Substitutions in a minibinder against excinuclease ABC subunit C

This site on excinuclease ABC subunit C, from the Parcubacteria group, posed a mixed chemical problem: an exposed strand edge offered backbone hydrogen bonds beside an aromatic patch and a positively charged helix end. The starting design, a 73-residue minibinder, met them with its second strand, its second helix and the loop between. All structures and outcomes here were computed, and none was measured at the bench.

Target sequence: MFSTYILQSDLDGGYYYGYTEQDVASRLLEHNEGKSPYTKKFRPWKIVWYASFVTKKQAQDFEKYLKTPSGHAFSRKRFL

Starting binder: SREERAEILEEIKSEIESEVADEEEGGEPDRPRVFDFHLNGGRVEVYFNSKLSLEELIESVQQVLSFLLEALQ

Predicted starting complex, target first:
């Protein structure tokens, strides 16, 4: 499974939009262990949403959509 | 086709309604919700860790699946 996910920082309440080929819970642990430069400064993080797809293209296309202004508006209204 | 997509989305609505009704009967609604849908040639799992109304859940899952169905054209 291939996943598009959204994390929320417990530090500043900010959101991080990502893609992973791993289990989302395992990816979260990597973020919280400081293995990602972009997210380590705002640890700890929690999972607030994800969708898992059978193909890499589907998950990457959905991540791309969520990172547009329309996708951010949609995610805040419907997911968060 | 439009009719096929509308039928799929309506079946998803019914599945979500059934899932929510079972949880309300079973007690606490504050834990994360996971929905698992099987599509032709695939599977979609959607996870929510927030308190959404039934209507908001239906709209959210339908939008994810609508995006997927549209991308397959």
């Amino acid at each position: 499974m291939f996943s598009t996910y959204i994390l929320q920082s417990d530090l500043d309440g900010g959101y991080y939009y990502g893609y992973t080929e791993q289990d989302v819970a395992s990816r979260l642990l990597e973020h919280n262990e400081g293995k990602s430069p972009y997210t380590k400064k705002f640890r700890p993080w929690k999972i607030v949403w994800y969708a898992s797809f059978v193909t890499k293209k589907q998950a990457q296309d959905f991540e791309k959509y969520l990172k547009t202004p329309s996708g951010h508006a949609f995610s805040r209204k419907r997911f968060l | 086709s439009r009719e096929e997509r509308a039928e799929i989305l309506e079946e998803i609505k019914s599945e979500i309604e059934s899932e929510v009704a079972d949880e309300e009967e079973g007690g606490e609604p504050d834990r994360p919700r996971v929905f698992d849908f099987h599509l032709n040639g695939g599977r979609v799992e959607v996870y929510f860790n927030s308190k959404l109304s039934l209507e908001e859940l239906i709209e959210s899952v339908q939008q994810v699946l609508s995006f997927l169905l549209e991308a397959l054209q």

1. V46R/Y47D/F48L replaced three binder strand residues that together touched target I47, W49, Y50 and F79. The calculation disfavored the variant, and the starting design remained the incumbent, or best so far. No reliable pose emerged. Two charges in a hydrophobic stretch plausibly disrupted docking, though no substitution was tested alone.

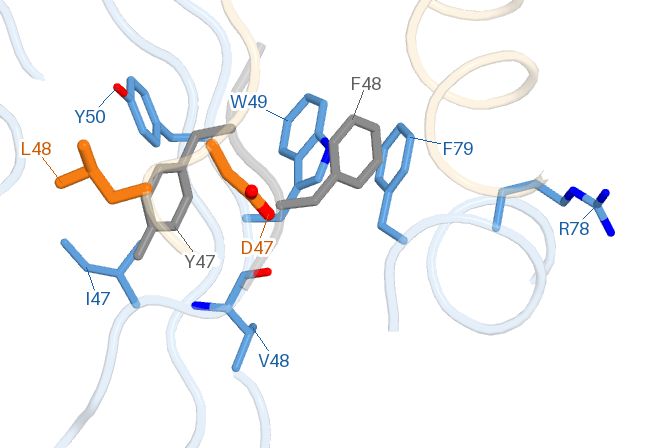
Y47D and F48L near target I47, W49, Y50 and F79, with old side chains gray, new ones orange and target residues blue. The close-ups each come from a single predicted structure, whose polar contacts are dashed; the text counts only contacts that most of the models share.

2. V46I enlarged a strand residue that rested against target W49. The modelled interaction got stronger, making this the incumbent. Isoleucine kept the contact, and its extra carbon probably filled the space better while preserving the branched shape that suits a strand.

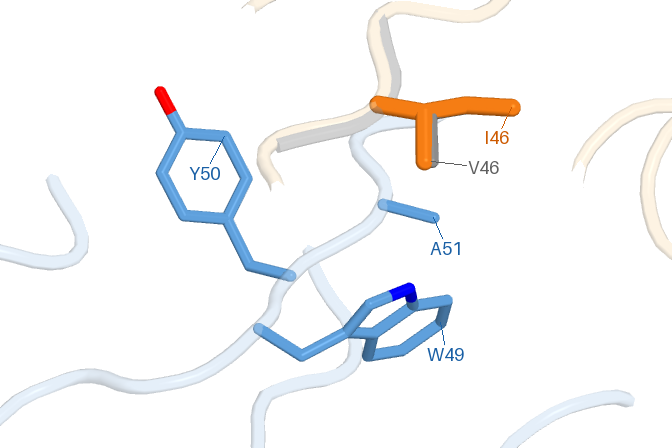
V46I beside target W49, Y50 and A51.

3. S60G/L68A trimmed two helix residues. The serine had touched target R78 and F79, hydrogen-bonding to the former's backbone, and the leucine had met target Q58. The pair was favored by the calculation and kept. Glycine only grazed the target, while alanine contacted target F53 and made a backbone hydrogen bond to Q58. Binder L52, E56 and Q63 gained contacts as N49 and S50 lost hydrogen bonds, suggesting that smaller side chains let the helix resettle.

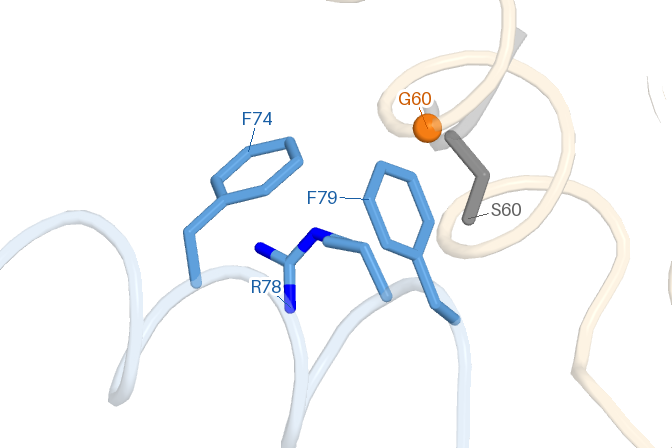
S60G with target F74, R78 and F79.

4. E45D/E59R altered a strand glutamate lying against target Y50 and a helix glutamate salt-bridged to target R78. The modelled interaction weakened, so the incumbent stayed. Aspartate retained backbone pairing with target S52 but lost Y50, and binder Q63 lost target Y65. The new arginine sat close to target R78, making charge repulsion a likely contributor.

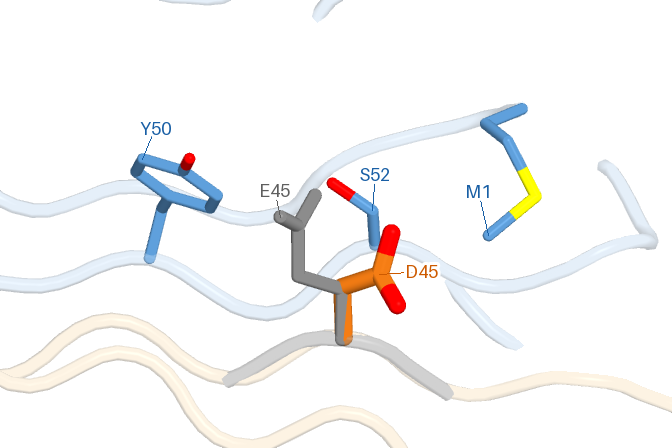
E45D near target M1, Y50 and S52.

5. E45M/N49L put hydrophobic side chains at strand and loop positions that touched target Y50 and V48, respectively. The calculation registered little difference, and neither was retained. Methionine traded target Y50 for M1, and leucine added target K46. Both positions kept their backbone hydrogen bonds, which may explain the tolerance.

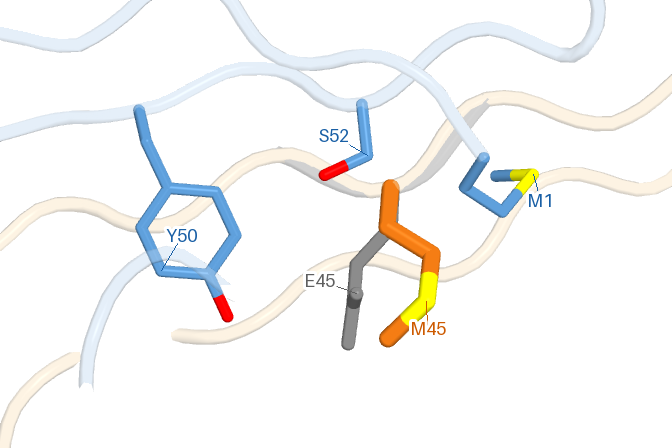
E45M alongside target M1, Y50 and S52.

6. R43K/S50P changed a strand arginine touching target M1 and a loop serine touching target L80. The predicted interaction became far weaker, and the pair was dropped. Lysine made only glancing contacts and proline no steady ones, while binder N49 lost its backbone pairing with target V48. Proline restricts the backbone and may have distorted the loop, although its effect was not isolated.

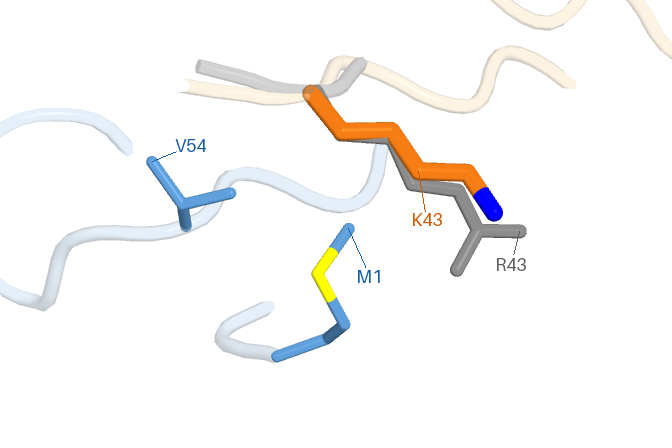
R43K with target M1 and V54.

7. N49K/E56D involved the loop residue paired with target V48 and a helix residue against target R78. The calculation favored this variant, which became the incumbent. Lysine preserved the pairing and reached target K46. Aspartate formed a salt bridge with target R78 as binder E59 lost its own, and binder E45 gained a hydrogen bond to target Y50. The shorter acid may have placed its charge better, but either substitution could have been responsible.

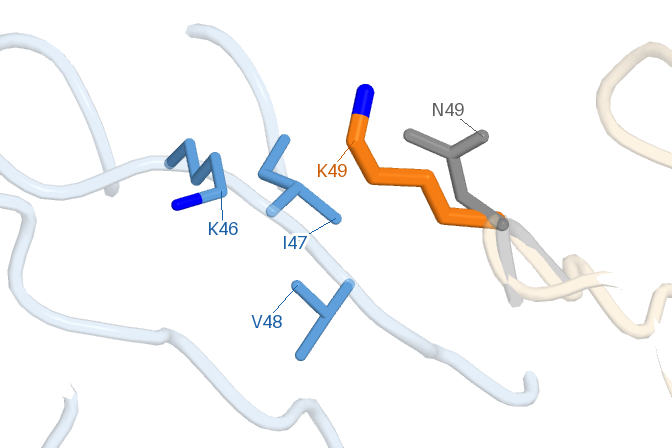
N49K beside target K46, I47 and V48.

8. R43Y/E45R exchanged the strand side chains touching target M1 and Y50. Modelled strength was essentially unchanged, and the incumbent stood. Both contacts survived, as did backbone pairing with target S52, though the hydrogen bond to Y50 disappeared. The backbone seemed to matter more here than charge.

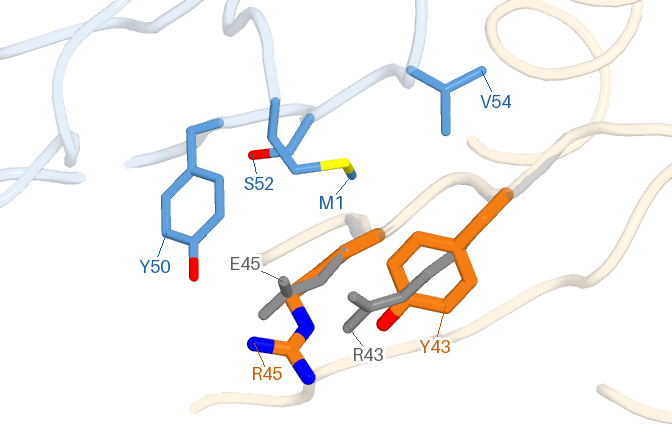
E45R and R43Y among target M1, Y50, S52 and V54.

9. R43L/I46V replaced the arginine against target M1 and reverted the isoleucine against target W49 and A51. The computed result was about level, so both substitutions were set aside. Leucine skimmed the target, and valine held only target W49. Given step 2, a loss might have been expected; shifts elsewhere, including a salt bridge from binder E55 to target R78, perhaps compensated.

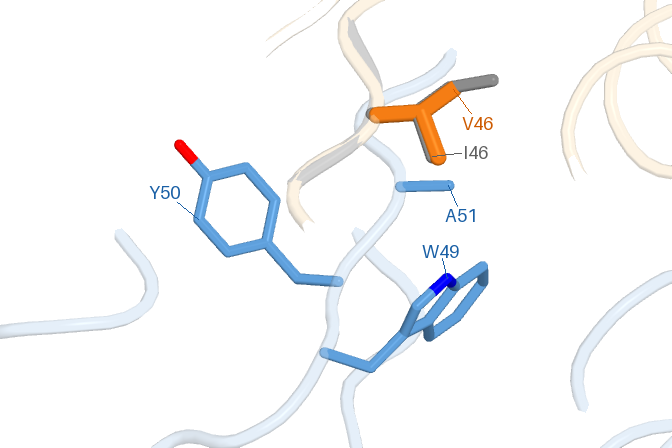
I46V near target W49, Y50 and A51.

10. F67Y added a hydroxyl to the helix residue lying against target F62 and Y65. This made no appreciable difference to the calculation and was not kept. Tyrosine touched the same residues, its hydroxyl apparently finding nothing useful to do.

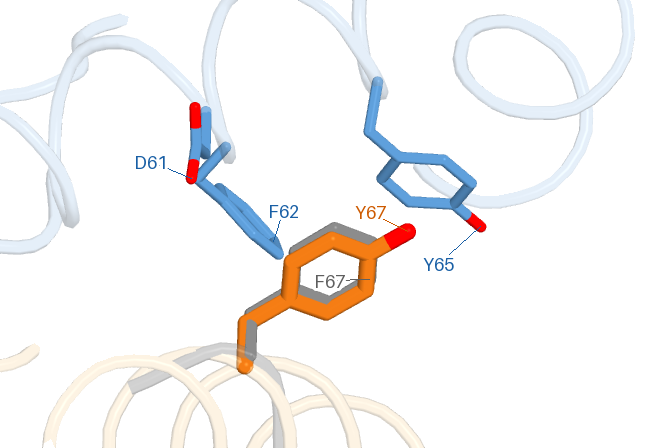
F67Y with target D61, F62 and Y65.

11. R43P/Y47M/L72A changed the arginine beside target M1, a strand tyrosine spanning target I47 through Y50, and a helix leucine that brushed target Q58. The modelled interaction held steady, leaving the incumbent in place. Proline touched target M1 and V54, and alanine remained peripheral. Methionine kept target W49 and the backbone bond to Y50, suggesting that the aromatic ring was dispensable.

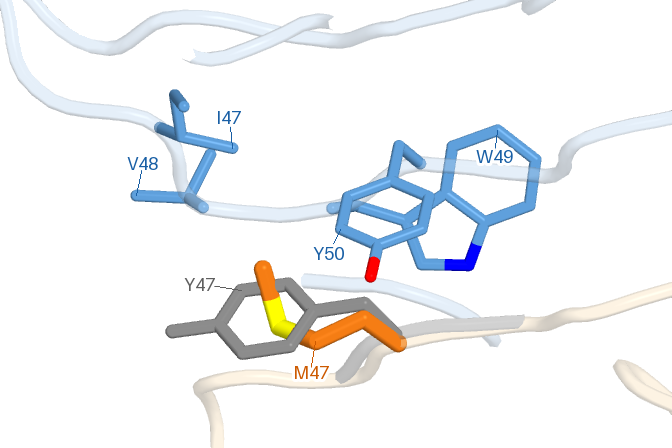
Y47M against target I47, V48, W49 and Y50.

12. R43V/L72W again replaced the residues next to target M1 and Q58. It was disfavored by the calculation and discarded. Valine met target F53, tryptophan reached target V54 and Q58, and binder G41 and G42 gained backbone hydrogen bonds. These added contacts did not explain the decline.

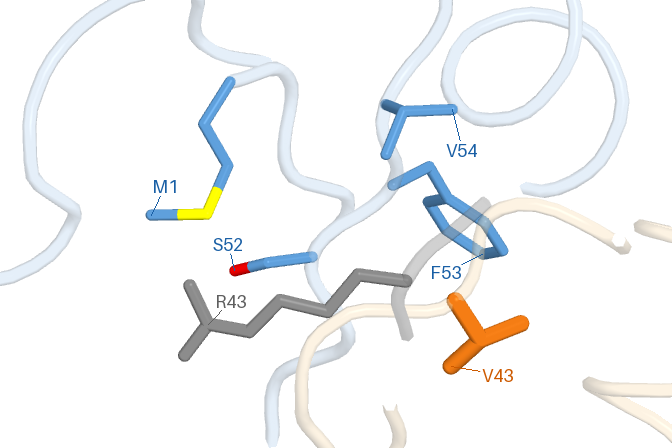
R43V among target M1, S52, F53 and V54.

13. Y47M/L52K/F67Q altered the tyrosine along target I47 through Y50, a loop leucine on target F79, and the phenylalanine against target F62 and Y65. The modelled interaction strengthened, and all three entered the incumbent. Methionine retained target W49 and Y50, and glutamine kept both aromatic neighbors. Lysine lay along target R78, F79 and L80 and hydrogen-bonded to the backbone of K77 and L80. An amine suits the free carbonyls at a helix end, a plausible source of the gain, though L52K was never tested alone.

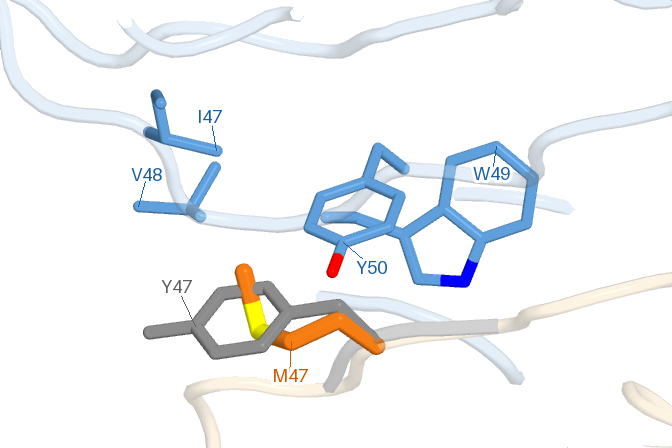
Y47M beside target I47, V48, W49 and Y50.

14. V64T introduced a hydroxyl at a helix position surrounded by target W49, F53, F62 and F79. The calculation showed no clear preference, and valine stayed. Threonine kept only target F53 and F62, but its similar shape probably made it tolerable.

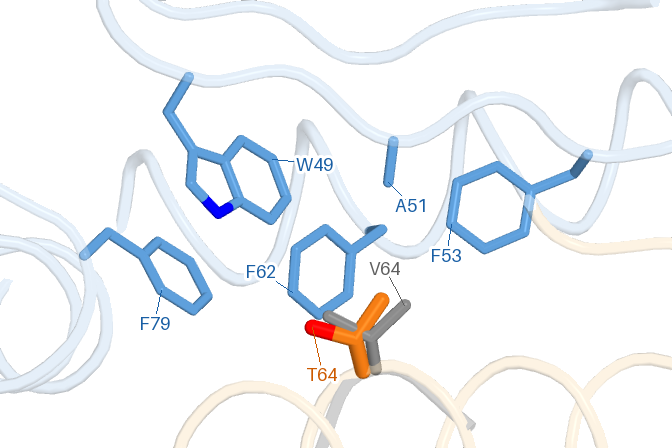
V64T among target W49, A51, F53, F62 and F79.

15. G42N/R43P replaced a loop glycine that scarcely reached target V54 and the arginine on target M1. Predicted strength hardly moved, and the incumbent was retained. Asparagine rested against target V54 and proline kept M1, so the extra contact at this edge appeared to be worth little.

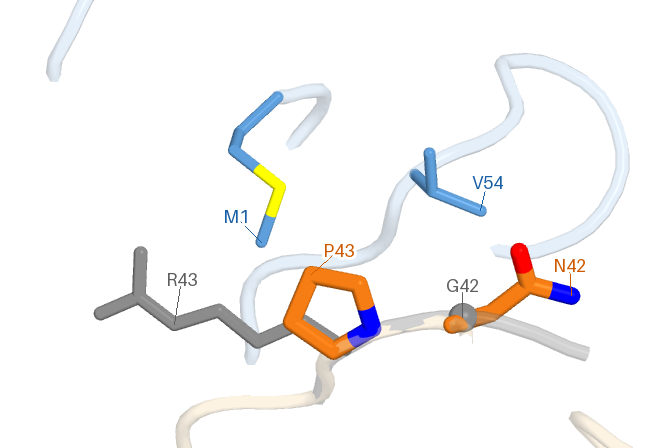
R43P and G42N near target M1 and V54.

16. F48Y/Q67N modified the strand residue against target W49 and F79 and the helix residue against target F62 and Y65. The modelled interaction was comparable to the incumbent's, and the pair was not adopted. Tyrosine preserved both contacts, presumably through its ring, while the shorter asparagine lost target Y65.

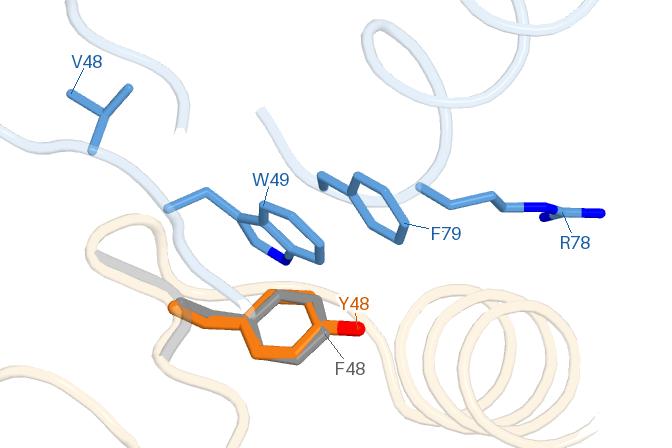
F48Y with target V48, W49, R78 and F79.

The best design came from step 13 and carried V46I/Y47M/N49K/L52K/E56D/S60G/F67Q/L68A. Its interface was confidently predicted, and its modelled interaction was far stronger than the starting design's.

Final binder: SREERAEILEEIKSEIESEVADEEEGGEPDRPRVFDFHLNGGRVEIMFKSKKSLEDLIEGVQQVLSQALEALQ

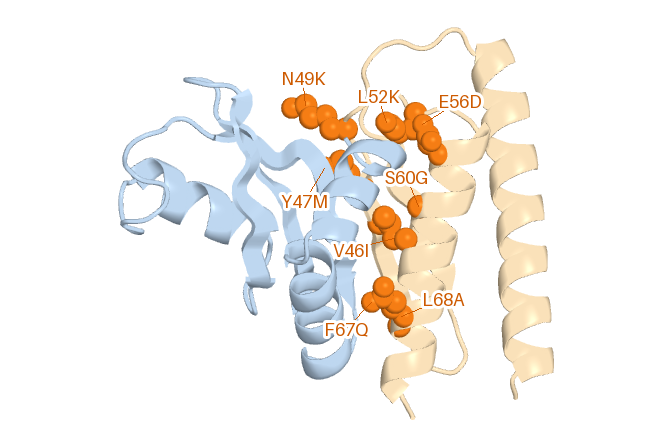
The final complex, with the target pale blue, the binder pale orange and side chains that differ from the start as orange spheres.

The predictions favored a binder whose backbone at positions 45, 47 and 49 paired with target S52, Y50 and V48. Hydrophobic side chains covered the target's aromatic patch: isoleucine at binder position 46, methionine or tyrosine at 47, an aromatic ring at 48 and valine at 64, where threonine was tolerated. Small residues at 60 and 68 were favored together. Around target K77 through L80, the preferred designs offered helix acids, including D56, and a lysine at 52 to bond with the backbone. Binder positions 43, 45 and 67 accepted several side chains. The disfavored combinations suggested avoiding charges at binder positions 46 and 47, proline at 50, a positive residue at 59 facing target R78 and, less clearly, a bulky ring at 72.